The starting design is a nanobody of 116 residues, set against an acylphosphatase-1-like protein from Diorhabda, possibly just one domain of it. All structures and effects on binding described here come from computation rather than experiment.

Target: MAEKLISVEFEVFGRVQGVLFGRYMMKAAKYLQVRGLITNTHRHSVKGVIEGRSSSIESMKWWLRKQGSPFSYIALTIFTDEKEIDQYTYKSFKVRA

Starting nanobody: EVKLVESGGGLVQPGGSLRLSCAASGSLSDLDPVGWYRQTPGKQRDLVADIGYFGFTKYGDSVKGRFTISRDNTKNTVYLQMNSLKPEDTAVYYCYGEDEDDDEYWGQGTQVTVSS

Co-folded model of the target and the binder:
């Protein structure tokens, strides 16, 4: 059976702005073939959406909970609106200002 | 410029083990992913295994559970531990890596032969 495509929203709190969090997330997403976006918020967090095959999404969730960029500190990661999708809605993984 | 040099190939009986090494002349940490392909005469190179910057791995279906890839950036070396070898694993094994510009780097290959 083909692996399901999953979409999930995330927000990561901690020392995650000004530490190249998005650039390193893009590196992980390229390897895992995950699409979506990430942006800074007006609080101590980054948020976004990821889309990918279920195994890649599980790996990306681990990265968002436990790894992050080298100088980041992840205090809390929240995932919401996790759902199966029929097709990608993003063309790539992007970092938004 | 990165050069990749394989070693550890040879002749082994079915069910045996080999450990391939791939030494990088430049910084191995500049390659993402880095890993191994294999080729039999008349066929395309097939992915055996690769490993990404953050340590995520992929394996070809025919080698899952038998082969293990690892990298040691301090030694500039990538390893492929091959257990439970079968005659079907007979091939030339190539180390490869990609840099940030998606340029590919390939080693010269090392022969692995699994035969009685």
């Amino acid at each position: 059976m083909a692996e399901k495509l999953i979409s999930v929203e995330f927000e990561v709190f901690g020392r995650v702005q000004g530490v190249l969090f998005g650039r390193y997330m893009m590196k992980a997403a390229k390897y895992l073939q995950v699409r979506g976006l990430i942006t800074n918020t007006h609080r101590h967090s980054v948020k976004g959406v990821i889309e990918g095959r279920s195994s890649s999404i599980e790996s990306m969730k681990w990265w968002l909970r436990k790894q992050g960029s080298p100088f980041s500190y992840i205090a809390l990661t929240i995932f919401t609106d996790e759902k199966e999708i029929d097709q990608y809605t993003y063309k790539s993984f992007k970092v938004r200002a | 410029e990165v050069k990749l040099v394989e070693s550890g190939g040879g002749l082994v009986q079915p069910g045996g083990s080999l450990r391939l090494s791939c030494a990088a002349s430049g910084s191995l940490s500049d390659l993402d992913p880095v890993g191994w392909y294999r080729q039999t005469p008349g066929k395309q190179r097939d992915l055996v295994a690769d490993i990404g910057y953050f340590g995520f791995t992929k394996y070809g279906d025919s080698v899952k559970g038998r082969f293990t890839i690892s990298r040691d950036n301090t030694k500039n070396t990538v390893y492929l531990q091959m257990n439970s070898l079968k005659p079907e694993d007979t091939a030339v094994y190539y180390c490869y890596g990609e840099d940030e510009d998606d340029d590919e780097y390939w080693g010269q290959g090392t022969q692995v032969t699994v035969s009685s």

Residues are numbered sequentially along each chain, not by an antibody scheme. The nanobody sits on a helical face of the target. In CDR2, Y53, F54 and F56 cover a largely aromatic patch that includes target Y24, Y31, W62 and W63, while D50 and K58 hydrogen-bond to target Y31. In CDR1, P33 rests against that same tyrosine and D32 forms a salt bridge with target K27. From CDR3, D102 pairs with target K30. All substitutions are in the nanobody, and each mutant is built on and compared with the best design so far.

Q: What does T57K/E98Q, in CDR2 and CDR3, do to the starting design?

A: Predicted binding is stronger, and both substitutions are kept. Position 57 only grazes target Y31 as either threonine or lysine, and position 98 has no lasting contact with the target before or after. The contacts do not explain the gain.

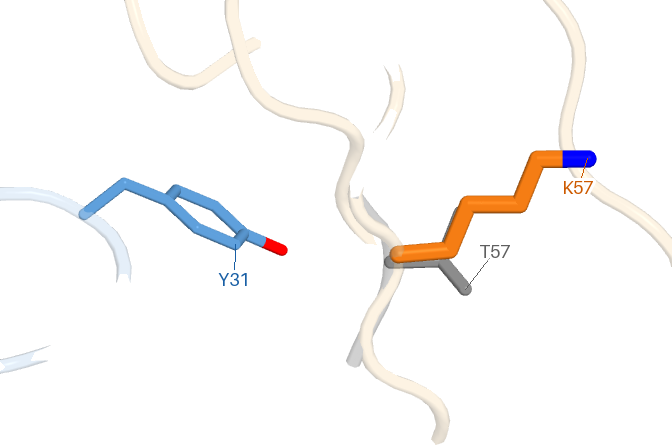
T57K beside target Y31, with the old side chain in gray, the new one in orange and target residues in blue. Dashes in these pictures mark polar contacts in a single prediction; only those that persist from model to model count as bonds in the text.

Q: How does the CDR2 mutant Y53D/F54W fare?

A: It is predicted to destabilize the complex greatly. Y53 lies against target Y24 and K27, and F54 against target Y24, A28, W63 and Q67, but the mutant cannot be placed reliably. Aspartate removes one ring and tryptophan enlarges the other, so either could spoil the fit.

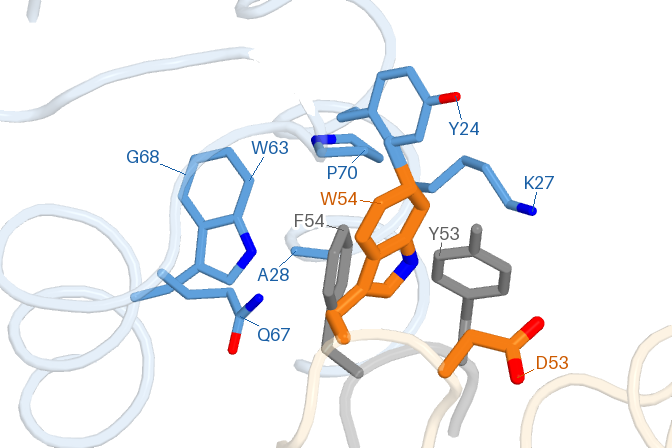
Y53D/F54W with target Y24, K27, A28, W63 and Q67.

Q: What follows from P33T in CDR1?

A: The modelled interface improves, and T33 is carried forward. Threonine packs against target Y31 as proline did, but nanobody D50 gains a backbone hydrogen bond with Y31 and E100 gains a salt bridge to target K27. Removing proline's constraint on the backbone may let the loops settle more favorably.

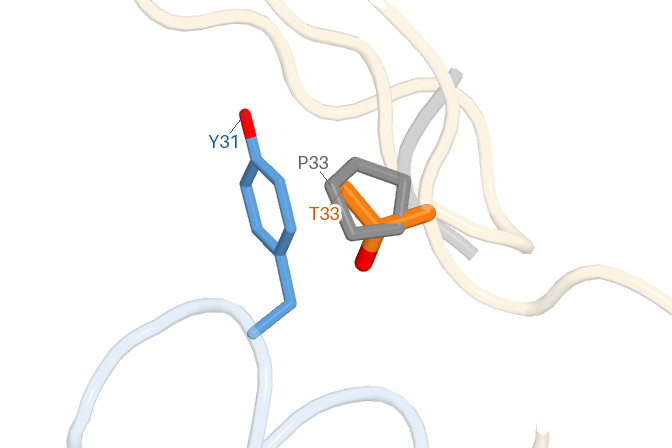
P33T next to target Y31.

Q: What happens with T33N/Y53S/F54H, spanning CDR1 and CDR2?

A: Predicted binding is much weaker. No dependable binding mode emerges to replace the packing of T33 on target Y31, or of Y53 and F54 around target Y24. Smaller, more polar side chains probably cover this aromatic surface poorly, though no single substitution can be blamed.

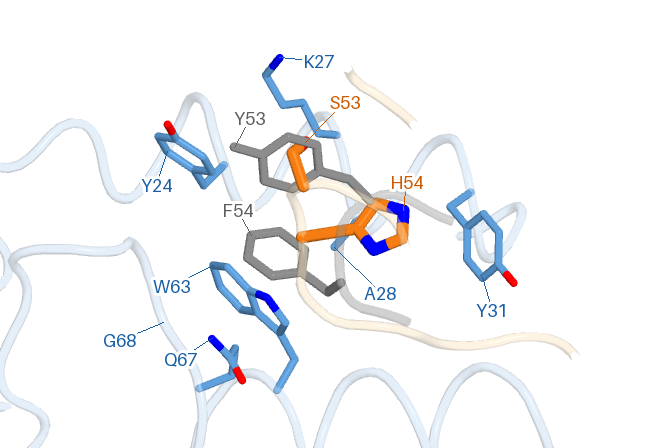
Y53S and F54H with target Y24, K27, A28, Y31, W63 and Q67.

Q: What is the effect of G52E in CDR2?

A: This substitution is expected to hurt badly. Glycine scarcely reaches target Y31, whereas glutamate packs against it, but the neighboring Y53 loses its contact with target K27. A side chain here may crowd the loop or disturb a backbone shape that glycine permits. An added contact need not be a gain.

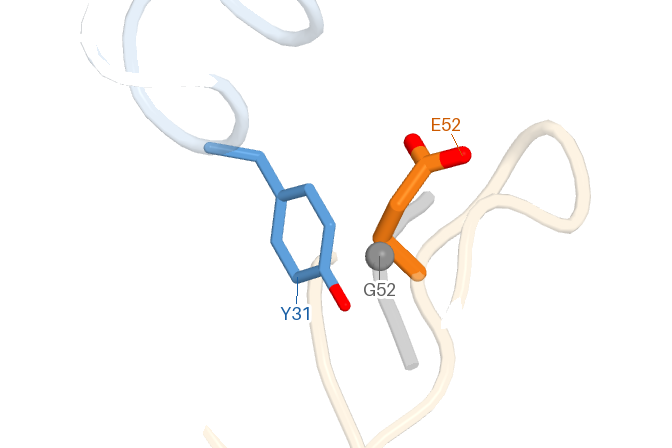
G52E beside target Y31.

Q: How does T33D/G52Y/Y53R, in CDR1 and CDR2, compare?

A: The modelled interface deteriorates sharply, and the nanobody's position becomes uncertain. The mutant puts a charge where T33 meets target Y31, a bulky ring in place of glycine, and a positive arginine where Y53 meets target K27. Any of these could be responsible.

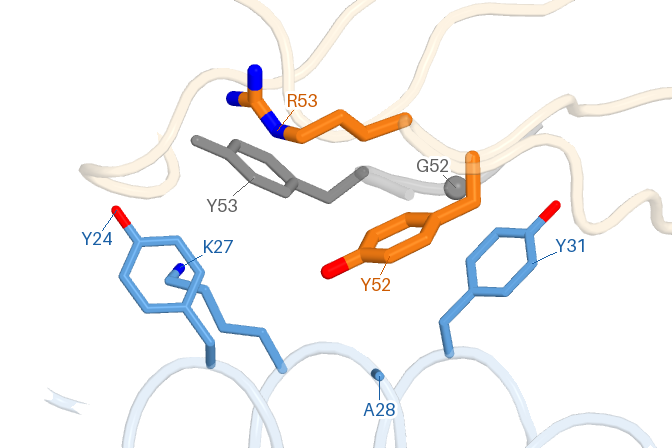
G52Y and Y53R with target Y24, K27, A28 and Y31.

Q: What comes of L31F/F56W/D102N, which alters each CDR?

A: It is predicted to stabilize the complex and becomes the best design so far. W56 keeps the backbone hydrogen bond to target Y31 and the packing on target Y31, L32, S59 and W63, while gaining A28 and losing W62. N102 replaces the salt bridge to target K30 with a hydrogen bond. That lysine also gains packing and a salt bridge from nanobody D32, and a backbone hydrogen bond with D99. Nanobody position 31 makes no stable contact in either form. The larger ring and the rearrangement around K30 are both plausible causes, but the credit belongs to the set.

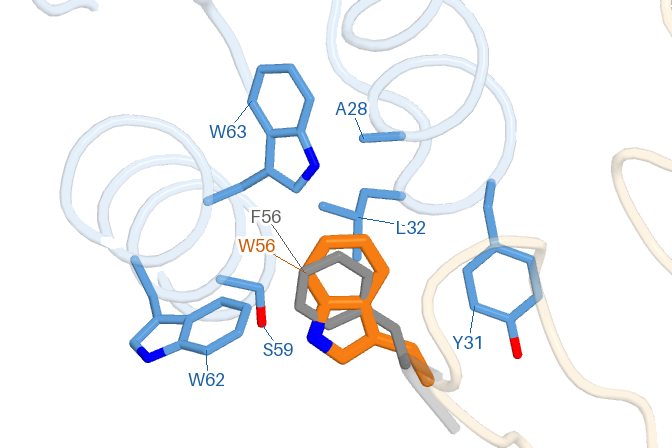
F56W among target A28, Y31, L32, S59, W62 and W63.

Q: What does F54V/K58I/E100K do across CDR2 and CDR3?

A: Predicted binding is far weaker, with no trustworthy placement on the target. Valine removes the F54 ring from the aromatic patch, and isoleucine replaces a lysine that packs against target Y31. E100, which by now forms salt bridges with target R23 and K27, takes on a charge likely to repel them. These effects cannot be separated.

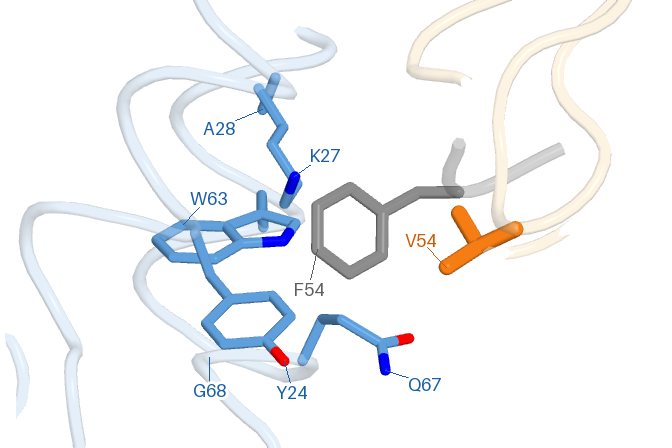
F54V, overlaid on the earlier design's pose, with target Y24, A28, W63 and Q67.

Q: And D50T/D99P, in the same loops?

A: The pair is expected to hurt severely, and the model finds no convincing arrangement. D50 packs against and hydrogen-bonds to target Y31, while D99 shares a backbone hydrogen bond with target K30. Threonine may be a poorer partner for the tyrosine, and proline may distort CDR3.

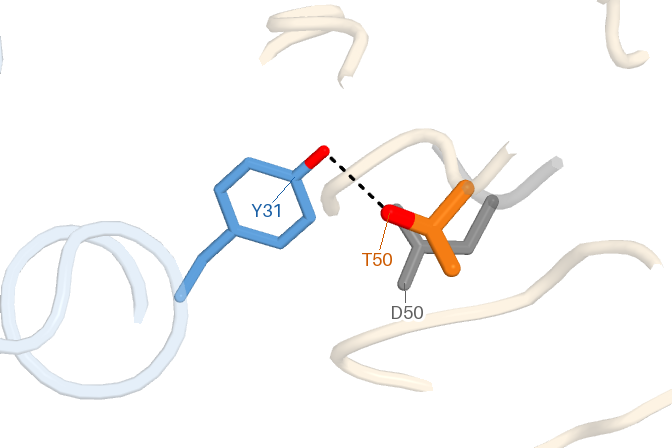
D50T near target Y31.

Q: What is the result of D32E in CDR1?

A: It is predicted to destabilize the complex substantially. Aspartate packs against target K27 and K30 and forms salt bridges with both. Glutamate keeps the bridges but no longer packs on K30. The charge is unchanged, so the extra methylene probably makes for a poorer fit between the lysines.

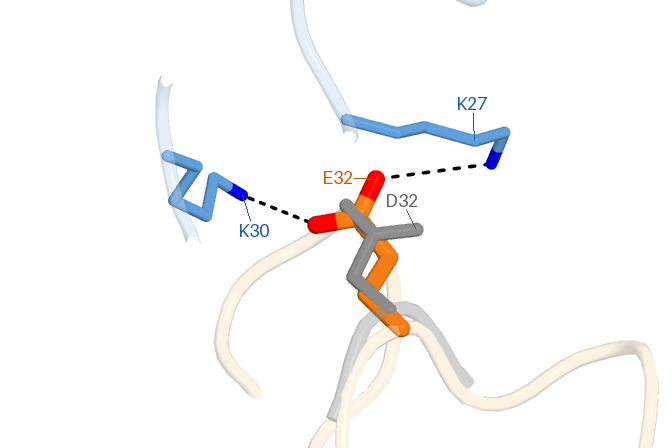
D32E with target K27 and K30.

Q: How does CDR2 respond to G52P/Y53W/F54S?

A: The modelled interface deteriorates greatly, leaving no clear bound position. Proline restricts the backbone near target Y31, tryptophan adds bulk by target Y24 and K27, and serine removes the ring that meets target W63. The loss may reflect loop shape, packing or both.

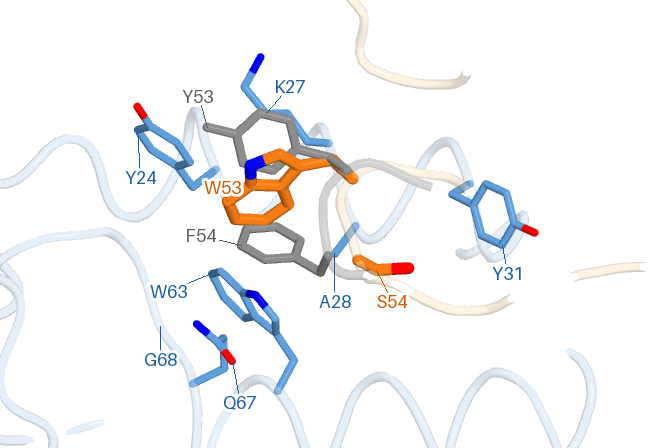
Y53W and F54S, overlaid on the earlier design's pose, with target Y24, K27, A28, W63 and Q67.

Q: What about D50E/E100V, in CDR2 and CDR3?

A: Predicted binding is much weaker, and the docking is unreliable. Valine cannot make the salt bridges that E100 forms with target R23 and K27, and glutamate may be too long to reproduce the D50 hydrogen bond to target Y31. Neither substitution is tested alone.

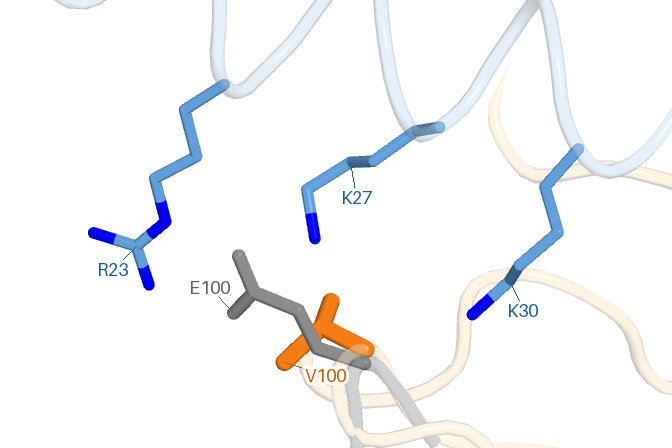
E100V, overlaid on the earlier design's pose, with target R23, K27 and K30.

Q: What does I51L/G52R do in CDR2?

A: A large destabilization of the complex is predicted, with no well-defined pose. Both original residues only brush target Y31. Leucine is a modest change, whereas arginine brings bulk and positive charge near a lysine-bearing helix. As with G52E, losing the glycine is a plausible cause.

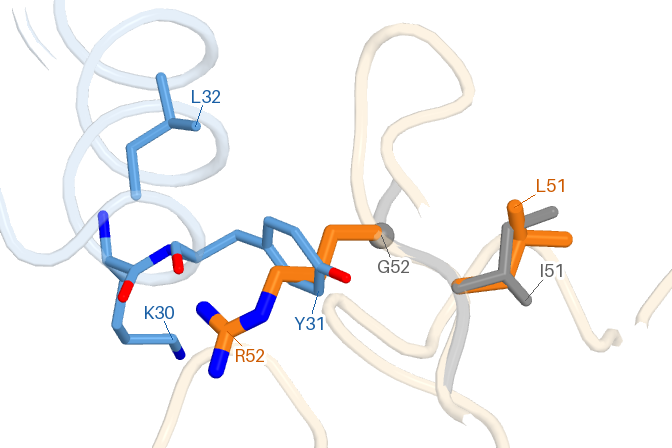
I51L/G52R, overlaid on the earlier design's pose, with target K30, Y31 and L32.

Q: How does T33V fare in CDR1?

A: Predicted binding is about the same, and T33 stays. Valine has nearly the shape of threonine and likewise rests against target Y31. This suggests that the earlier gain from P33T does not depend on the hydroxyl group.

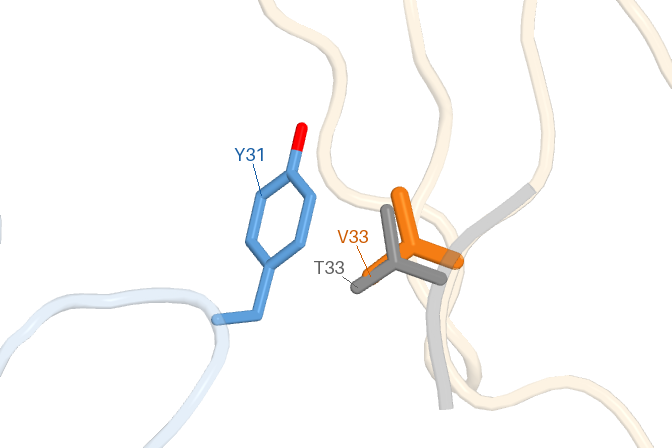
T33V next to target Y31.

Q: What happens with I51L alone?

A: The modelled interface is essentially unchanged, so I51 is retained. Either side chain makes only glancing contact with target Y31. This points to G52R as the main source of the loss in I51L/G52R.

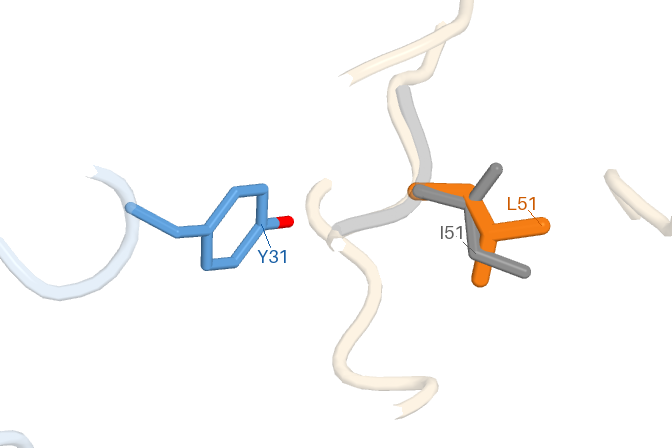
I51L near target Y31.

Q: What is the effect of D32E/Y53V, in CDR1 and CDR2?

A: It is expected to hurt considerably. E32 keeps its salt bridges to target K27 and K30 but packs on neither, and V53 loses the tyrosine's hold on target Y24 and K27. Nanobody F54 picks up a contact with K27, while D99 loses its backbone hydrogen bond with K30. Since D32E alone already causes a large loss, the share due to Y53V is unclear.

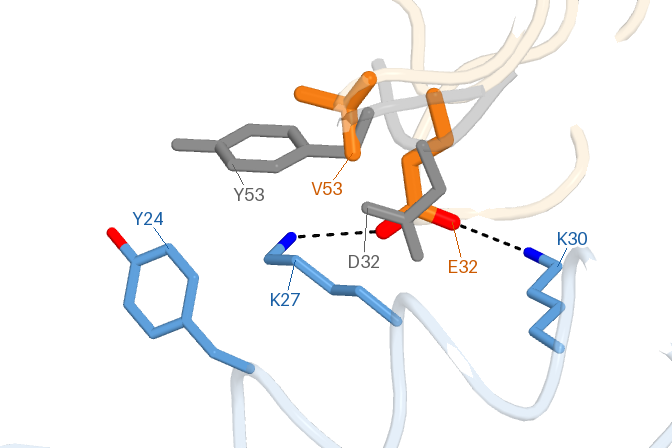
D32E/Y53V with target Y24, K27 and K30.

The best design overall carries L31F/P33T/F56W/T57K/E98Q/D102N. Its interface is modelled with confidence, and its predicted binding is much stronger than that of the starting design.

Final nanobody: EVKLVESGGGLVQPGGSLRLSCAASGSLSDFDTVGWYRQTPGKQRDLVADIGYFGWKKYGDSVKGRFTISRDNTKNTVYLQMNSLKPEDTAVYYCYGQDEDNDEYWGQGTQVTVSS

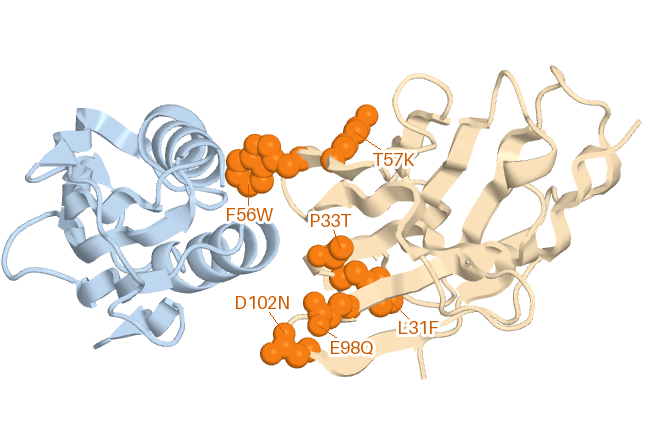
The whole final complex, with the target in pale blue, the nanobody in pale orange and the side chains that differ from the start as orange spheres.

The predictions favor an aromatic CDR2 against this target's helices: Y53 over target Y24 and K27, F54 against Y24, A28, W63 and Q67, and W56 against A28, Y31, L32, S59 and W63. Target Y31 is best surrounded by hydrogen bonds from nanobody D50, W56 and K58, with a compact threonine or valine at position 33. The target's positive R23, K27 and K30 call for well-placed acids, a short aspartate at 32 and glutamate at 100, supported by hydrogen bonds from D99 and N102.

The predictions argue most directly against replacing G52 or lengthening D32. They also disfavor changing Y53, F54 or D50 and removing the negative charge at 100, although that evidence comes only from combined substitutions.